# Designing a minibinder against 4-diphosphocytidyl-2C-methyl-D-erythritol synthase

A loop phenylalanine is the lone aromatic residue in this site on bacterial 4-diphosphocytidyl-2C-methyl-D-erythritol synthase, an enzyme of isoprenoid precursor synthesis. The binder is a three-helix protein of 68 residues. All structures and binding outcomes here are computed, not measured.

Target sequence: MAGVLLAAGSGSRFGTPKALVEFAGERLVDRGVRLLRDGGCDPVIVVLGAADADVPGALTVHNPGWATGMGSSLRAGLDAVPESAQAVVIALVDQPLVTAEAVRRLAAAFAAGAAVAVATYRGAPRNPVLIARPHFAEVARMATGDVGARPFLRAHPDLVTGVPCDDVGDPADIDVPEDLRSLGGR

Starting binder sequence: MESRLARSRRLLAARLGSPEAADRFLAAFRDDVRSDAAHVHPGDPEAQRRYVEEFYAFLDAWLDRVSQ

Each candidate is made from the best design so far, called the reference, and compared with it.

## R15Y, E54A and F55A

There is reason to expect that R15Y, E54A and F55A together make binding neither stronger nor weaker. On binder helix 1, Tyr15 still rests against target Arg122 but lacks the arginine's salt bridge to target Asp170. On helix 3, Ala54 loses a hydrogen bond to the backbone of target Ala24, and Ala55 gives up most of the packing against target Phe23, Ala24 and Arg31. The edits could be individually harmless or could offset one another. The starting design remains the reference.

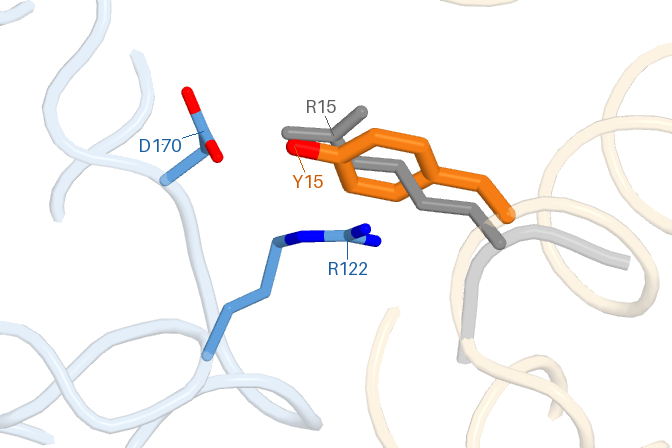
R15Y beside target Arg122 and Asp170, with the old side chain gray, the new one orange and target residues blue. The close-ups each come from a single predicted structure, whose polar contacts are dashed; the text goes by what most predictions agree on, which may be fewer bonds.

## R15E, D32N and F58Q

In the R15E, D32N and F58Q candidate, predicted binding is far weaker than in the reference. No reliable bound arrangement emerges, so only the old contacts offer clues. Binder Arg15 pairs with target Asp170, Asp32 on helix 2 meets target Thr99 and Ala100, and Phe58 on helix 3 sits among target Phe23, Pro96, Leu97, Ile174 and Leu183. A polar glutamine plausibly suits that hydrophobic patch poorly, though any of the edits may contribute. None is kept.

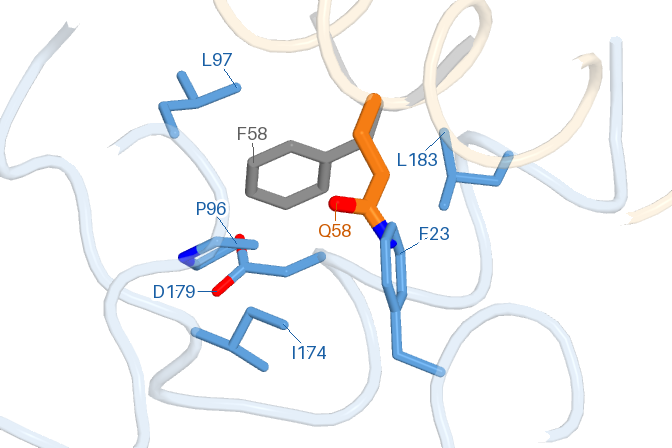
F58Q laid onto the earlier design's pose, with target Phe23, Pro96, Leu97 and Ile174.

## R15Y

The R15Y candidate is predicted to bind far more strongly than the reference. Binder Tyr15 trades the salt bridge with target Asp170 for hydrogen bonding to target Arg122, and two positive charges no longer sit together. Binder Trp62 also gains a hydrogen bond to target Asp170. In this background, these gains seem to outweigh the lost ion pair. R15Y is carried forward.

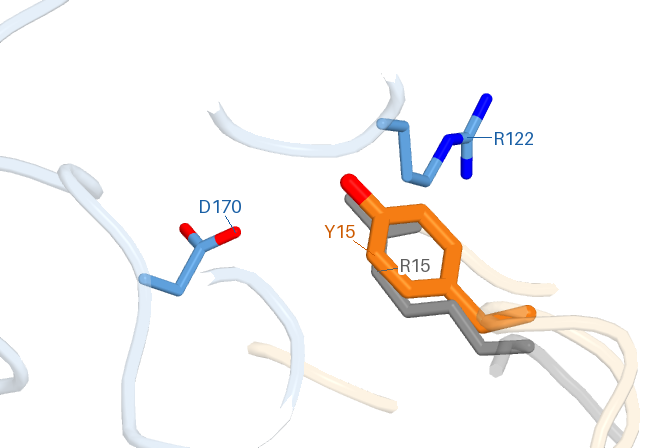
R15Y with target Arg122 and Asp170.

## A28L, E54D and F58Y

Much weaker binding is computed for A28L, E54D and F58Y together. The binder cannot be placed with confidence. In the reference, Ala28 on helix 2 lies against target Val168, Glu54 reaches the backbone of target Ala24, and Phe58 occupies the hydrophobic patch. Leucine may crowd its neighbor, aspartate may fall short, or the tyrosine hydroxyl may be costly to bury. The reference stands.

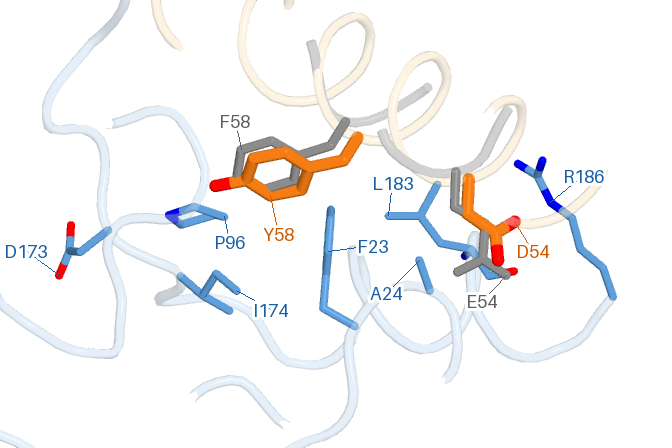
F58Y and E54D with target Phe23, Ala24, Pro96 and Ile174.

## F55A

There is reason to expect that F55A alone makes binding far weaker, and it is not kept. Binder Phe55 covers target Phe23, Ala24, Arg31 and Pro96, whereas alanine only grazes the surface. Binder Tyr51 also loses its hydrogen bond to target Arg34, and a new salt bridge from binder Asp36 to target Arg31 evidently does not compensate. This suggests that F55A masks the benefit of R15Y in the first candidate.

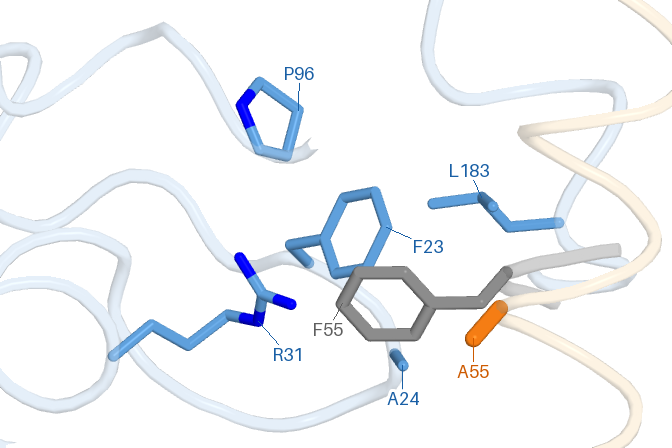
F55A with target Phe23, Ala24, Arg31 and Pro96.

## D36N, A57F and W62H

With D36N, A57F and W62H, modelled binding is stronger than in the reference. On binder helix 2, Asn36 replaces a salt bridge to target Arg34 with a hydrogen bond and removes a negative charge near target Asp38. On helix 3, Phe57 leans on target Arg181, where alanine meets Leu183. The smaller His62 keeps the hydrogen bond to target Asp170 and the contact with Ala172, but leaves Leu97.

Binder Arg24 and Phe25 lose their polar links to target Asp167, so the contacts show a trade, and no single edit can take the credit. All three enter the reference.

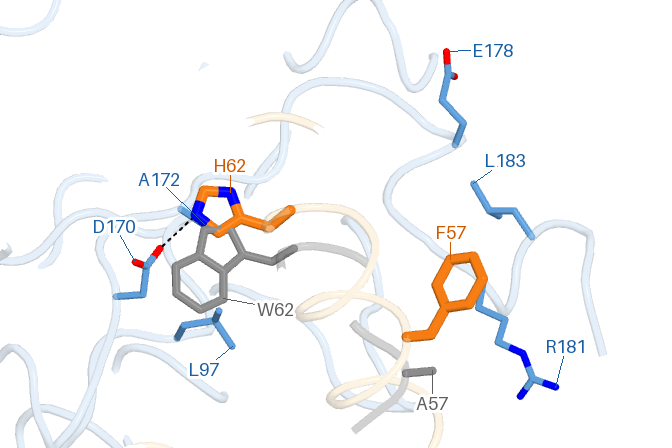
W62H and A57F with target Asp170, Ala172, Arg181 and Leu183.

## D32E, F58A and R65E

The D32E, F58A and R65E candidate is expected to bind far more weakly than the reference. It has no dependable position on the target. Ala58 lacks the ring that fills the hydrophobic patch, Glu65 on helix 3 puts an acid where arginine pairs with target Asp179, and Glu32 lengthens a side chain beside target Thr99. Lost packing and charge repulsion are both plausible causes. The edits are dropped.

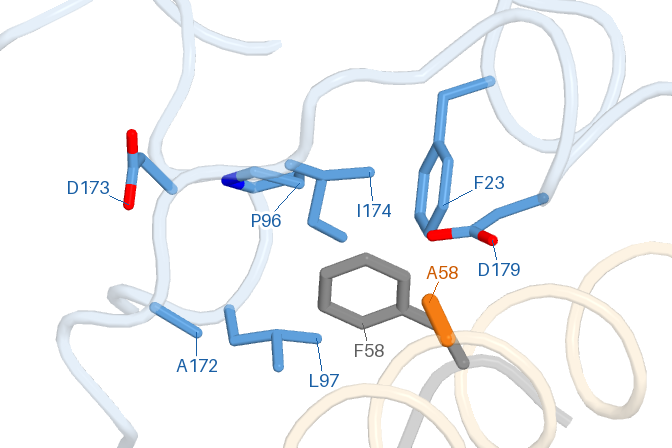
F58A with target Phe23, Pro96, Leu97 and Ile174.

## Y15R

Computed binding is essentially unaltered by the reversion Y15R. Binder Arg15 recovers its salt bridge with target Asp170, but loses the backbone hydrogen bond to target Arg122 and again brings like charges together. Tyrosine's earlier advantage apparently depends on the rest of the binder, for reasons the contacts do not reveal. The reference keeps Tyr15.

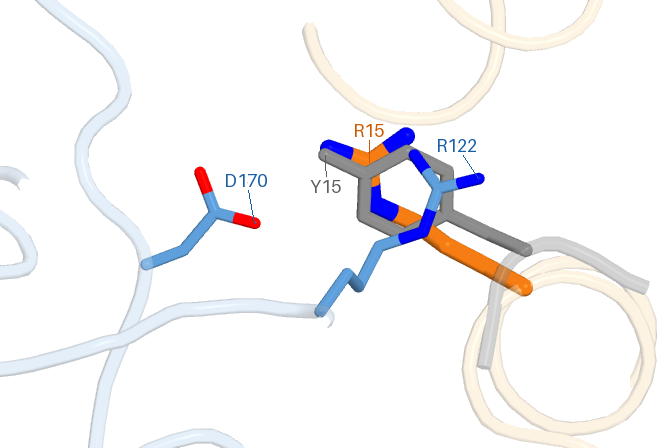
Y15R with target Arg122 and Asp170.

## F57A

There is reason to expect that F57A leaves binding about where it is. Binder residue 57 loses its packing against target Arg181 and only brushes target Leu183. The ring therefore looks dispensable, which points to D36N, W62H or both as the source of the earlier gain. Phe57 stays in the reference.

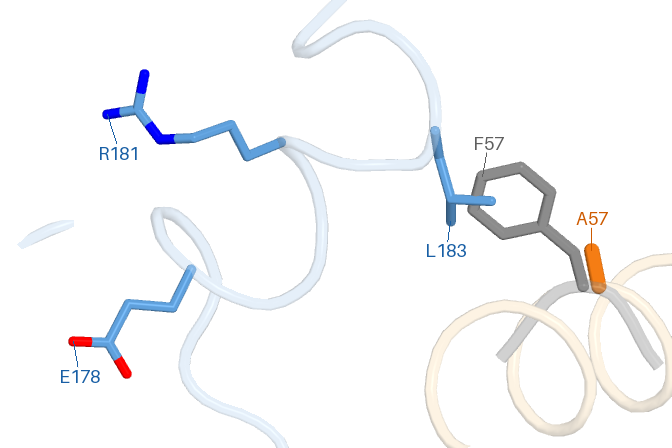
F57A with target Glu178, Arg181 and Leu183.

## L16K, F58N and H62R

In the L16K, F58N and H62R candidate, predicted binding is much weaker than in the reference. No convincing complex forms in the model. Lys16 on helix 1 puts a positive charge where leucine touches target Arg122, Asn58 offers an amide to the hydrophobic patch, and Arg62 may be too long for histidine's place by target Asp170. Their effects cannot be separated, and none is kept.

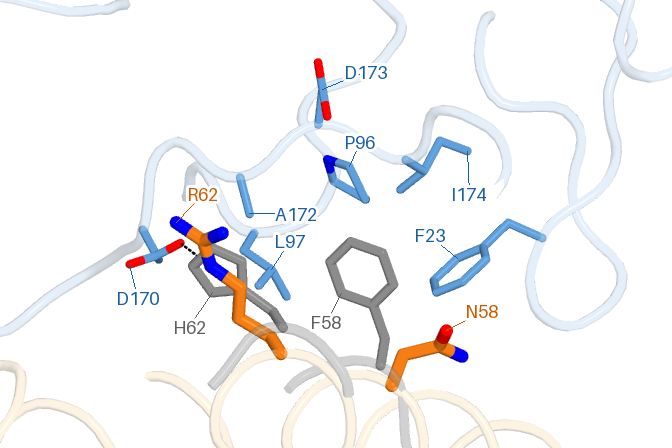
F58N and H62R with target Phe23, Leu97, Asp170 and Ile174.

## E54V, F58K and R65H

The E54V, F58K and R65H candidate is predicted to show far weaker binding than the reference. Its placement is uncertain. Burying a charged Lys58 among the target's nonpolar residues is probably expensive, and His65 is unlikely to maintain the salt bridge to target Asp179. Val54 also replaces a glutamate that lies against target Ala24 and Ser182. The reference is unchanged.

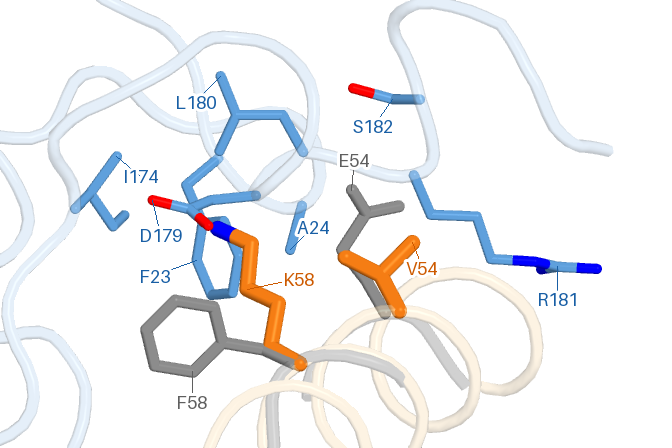
F58K and E54V laid onto the earlier design's pose, with target Phe23, Ala24, Ile174 and Ser182.

## R50K

Computed binding stays about the same with R50K. Arg50 on binder helix 3 has no lasting contact with the target, and lysine only skims target Arg186. Keeping the charge at such a peripheral position probably changes little. The edit is not adopted.

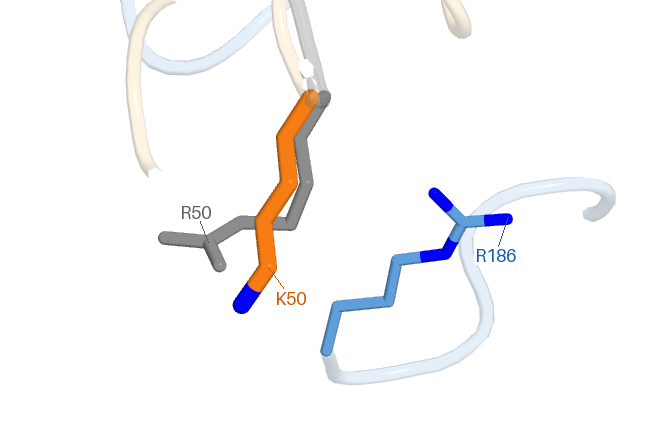
R50K with target Arg186.

## H62D

There is reason to expect that H62D makes binding far weaker. This edit alone leaves the binder without a trustworthy placement. Binder His62 hydrogen-bonds to target Asp170 and touches Ala172. Aspartate normally cannot donate that bond and would set one negative charge against another, a likely reason for the loss. His62 stays.

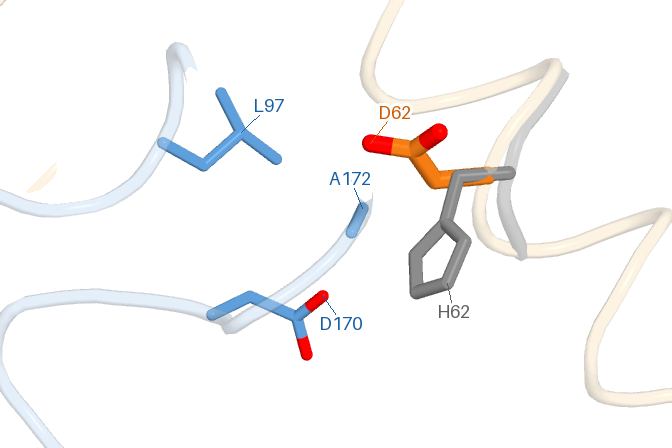
H62D laid onto the earlier design's pose, with target Leu97, Asp170 and Ala172.

## Y15E, F29V and H39D

With Y15E, F29V and H39D, modelled binding is much weaker than in the reference. The new contacts cannot be assigned reliably. In the reference, Tyr15 meets target Arg122, while on helix 2 Phe29 grazes target Leu97 and His39 rests on target Arg34. Acids might seem suited to those arginines, but target Asp170 and Asp38 lie nearby and could repel them. The edits are discarded.

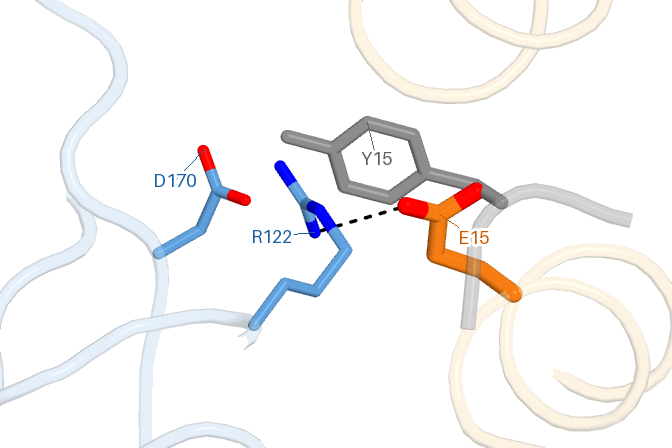
Y15E with target Arg122 and Asp170.

## F25L

The F25L candidate is expected to bind on par with the reference. On binder helix 2, Phe25 lies over target Gly169 and Asp170, while leucine covers Asp167, Val168 and Gly169 of the same loop. Binder Phe29 gains some packing and Phe55 loses some. Either hydrophobic side chain appears to serve, and Phe25 is retained.

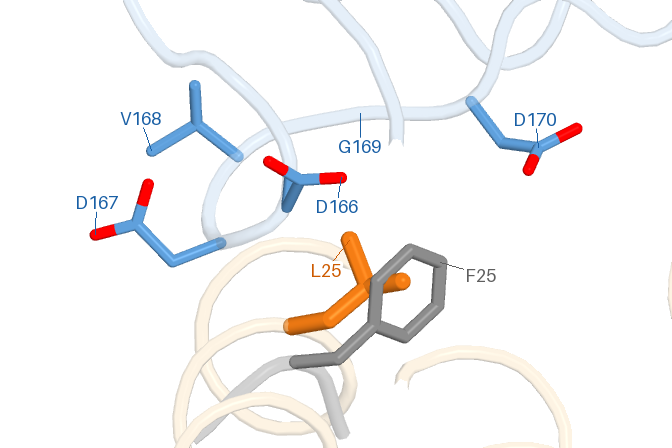
F25L with target Asp167, Val168, Gly169 and Asp170.

## F55W

Far weaker binding is computed for F55W. Binder Trp55 still meets target Phe23, Pro96 and Leu97, but exchanges Ala24 for Arg31. Binder His41 loses its hydrogen bond to target Ala24, and Glu54 and Phe57 lose contact with target Ser182 and Arg181, although polar links to target Asp167 return. The larger ring may shift how the binder sits. Given the alanine result, this position seems sensitive to size in both directions, and Phe55 stays.

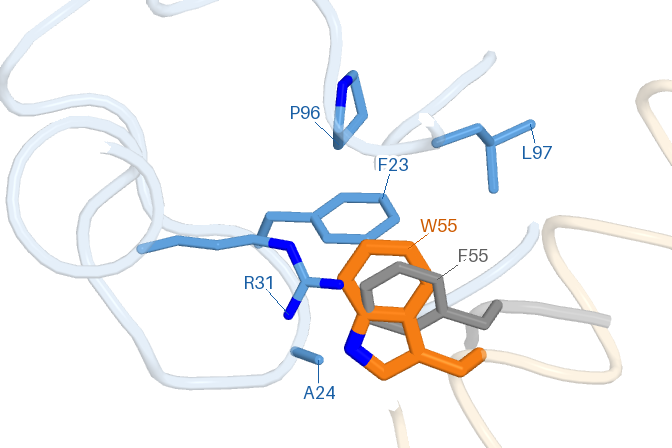
F55W with target Phe23, Ala24, Arg31, Pro96 and Leu97.

## L16D, F29L and E53W

There is reason to expect that L16D, F29L and E53W make binding much weaker. Binder Asp16 gains a salt bridge with target Arg122, which leucine merely touches, but sits near the like charge of target Asp166. Leu29 settles against target Leu97 as binder Phe55 loses that contact. Position 53 on helix 3 has no stable target partner before or after. Repulsion may contribute, but the contacts do not clearly explain so large a loss. The reference stands.

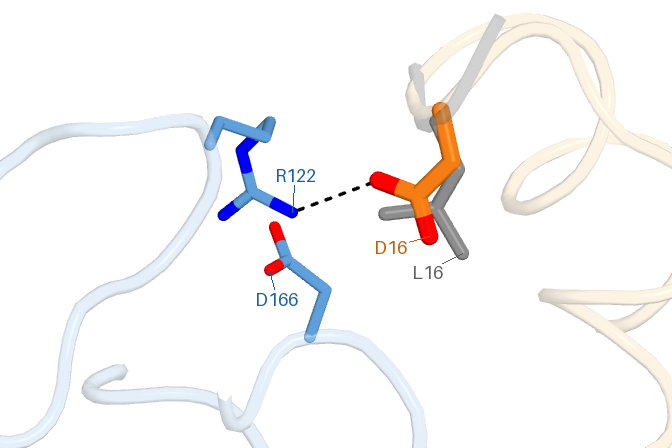
L16D with target Arg122 and Asp166.

## H41F

In the H41F candidate, predicted binding is about as strong as in the reference. His41, in a binder loop, hydrogen-bonds to the backbone of target Ala24, whereas phenylalanine lies against target Gly25. The new packing may balance the lost bond. The edit is not carried forward.

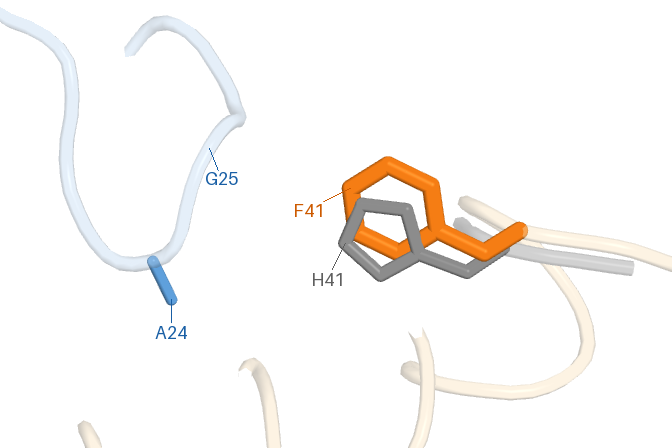
H41F with target Ala24 and Gly25.

## What the target wants from a binder

The best design overall carries R15Y, D36N, A57F and W62H. It is predicted to bind far more strongly than the starting design, with a confidently modelled interface.

Final binder sequence: MESRLARSRRLLAAYLGSPEAADRFLAAFRDDVRSNAAHVHPGDPEAQRRYVEEFYFFLDAHLDRVSQ

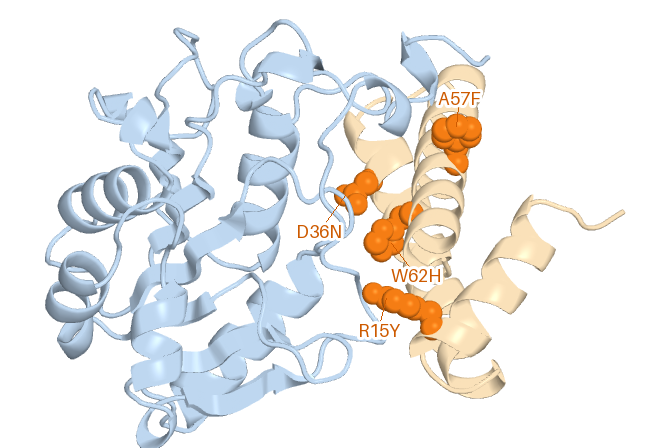
The whole final complex, with the target pale blue, the binder pale orange and side chains that differ from the start as orange spheres.

The predictions favor phenylalanines at binder positions 55 and 58, facing the hydrophobic patch around target Phe23, Pro96 and Leu97. The evidence at 55 is direct, since both alanine and tryptophan fare far worse as single edits. At 58 it is indirect: every replacement fares far worse, but always alongside other edits.

Around this core, the predictions favor a hydrogen-bond donor at binder position 62 for target Asp170 and, less certainly, a neutral amide at 36 for target Arg34 and a positive charge at 65 for target Asp179. Tyrosine at 15 suits target Arg122, though arginine does about as well in the final background. Binder positions 25, 41, 50 and 57 tolerate the alternatives tried.

The predictions argue against shrinking or enlarging binder Phe55, making position 58 small or polar, and placing aspartate at 62. Acids at 15, 16 and 39 also deserve caution, because the target arginines they face have acidic neighbors.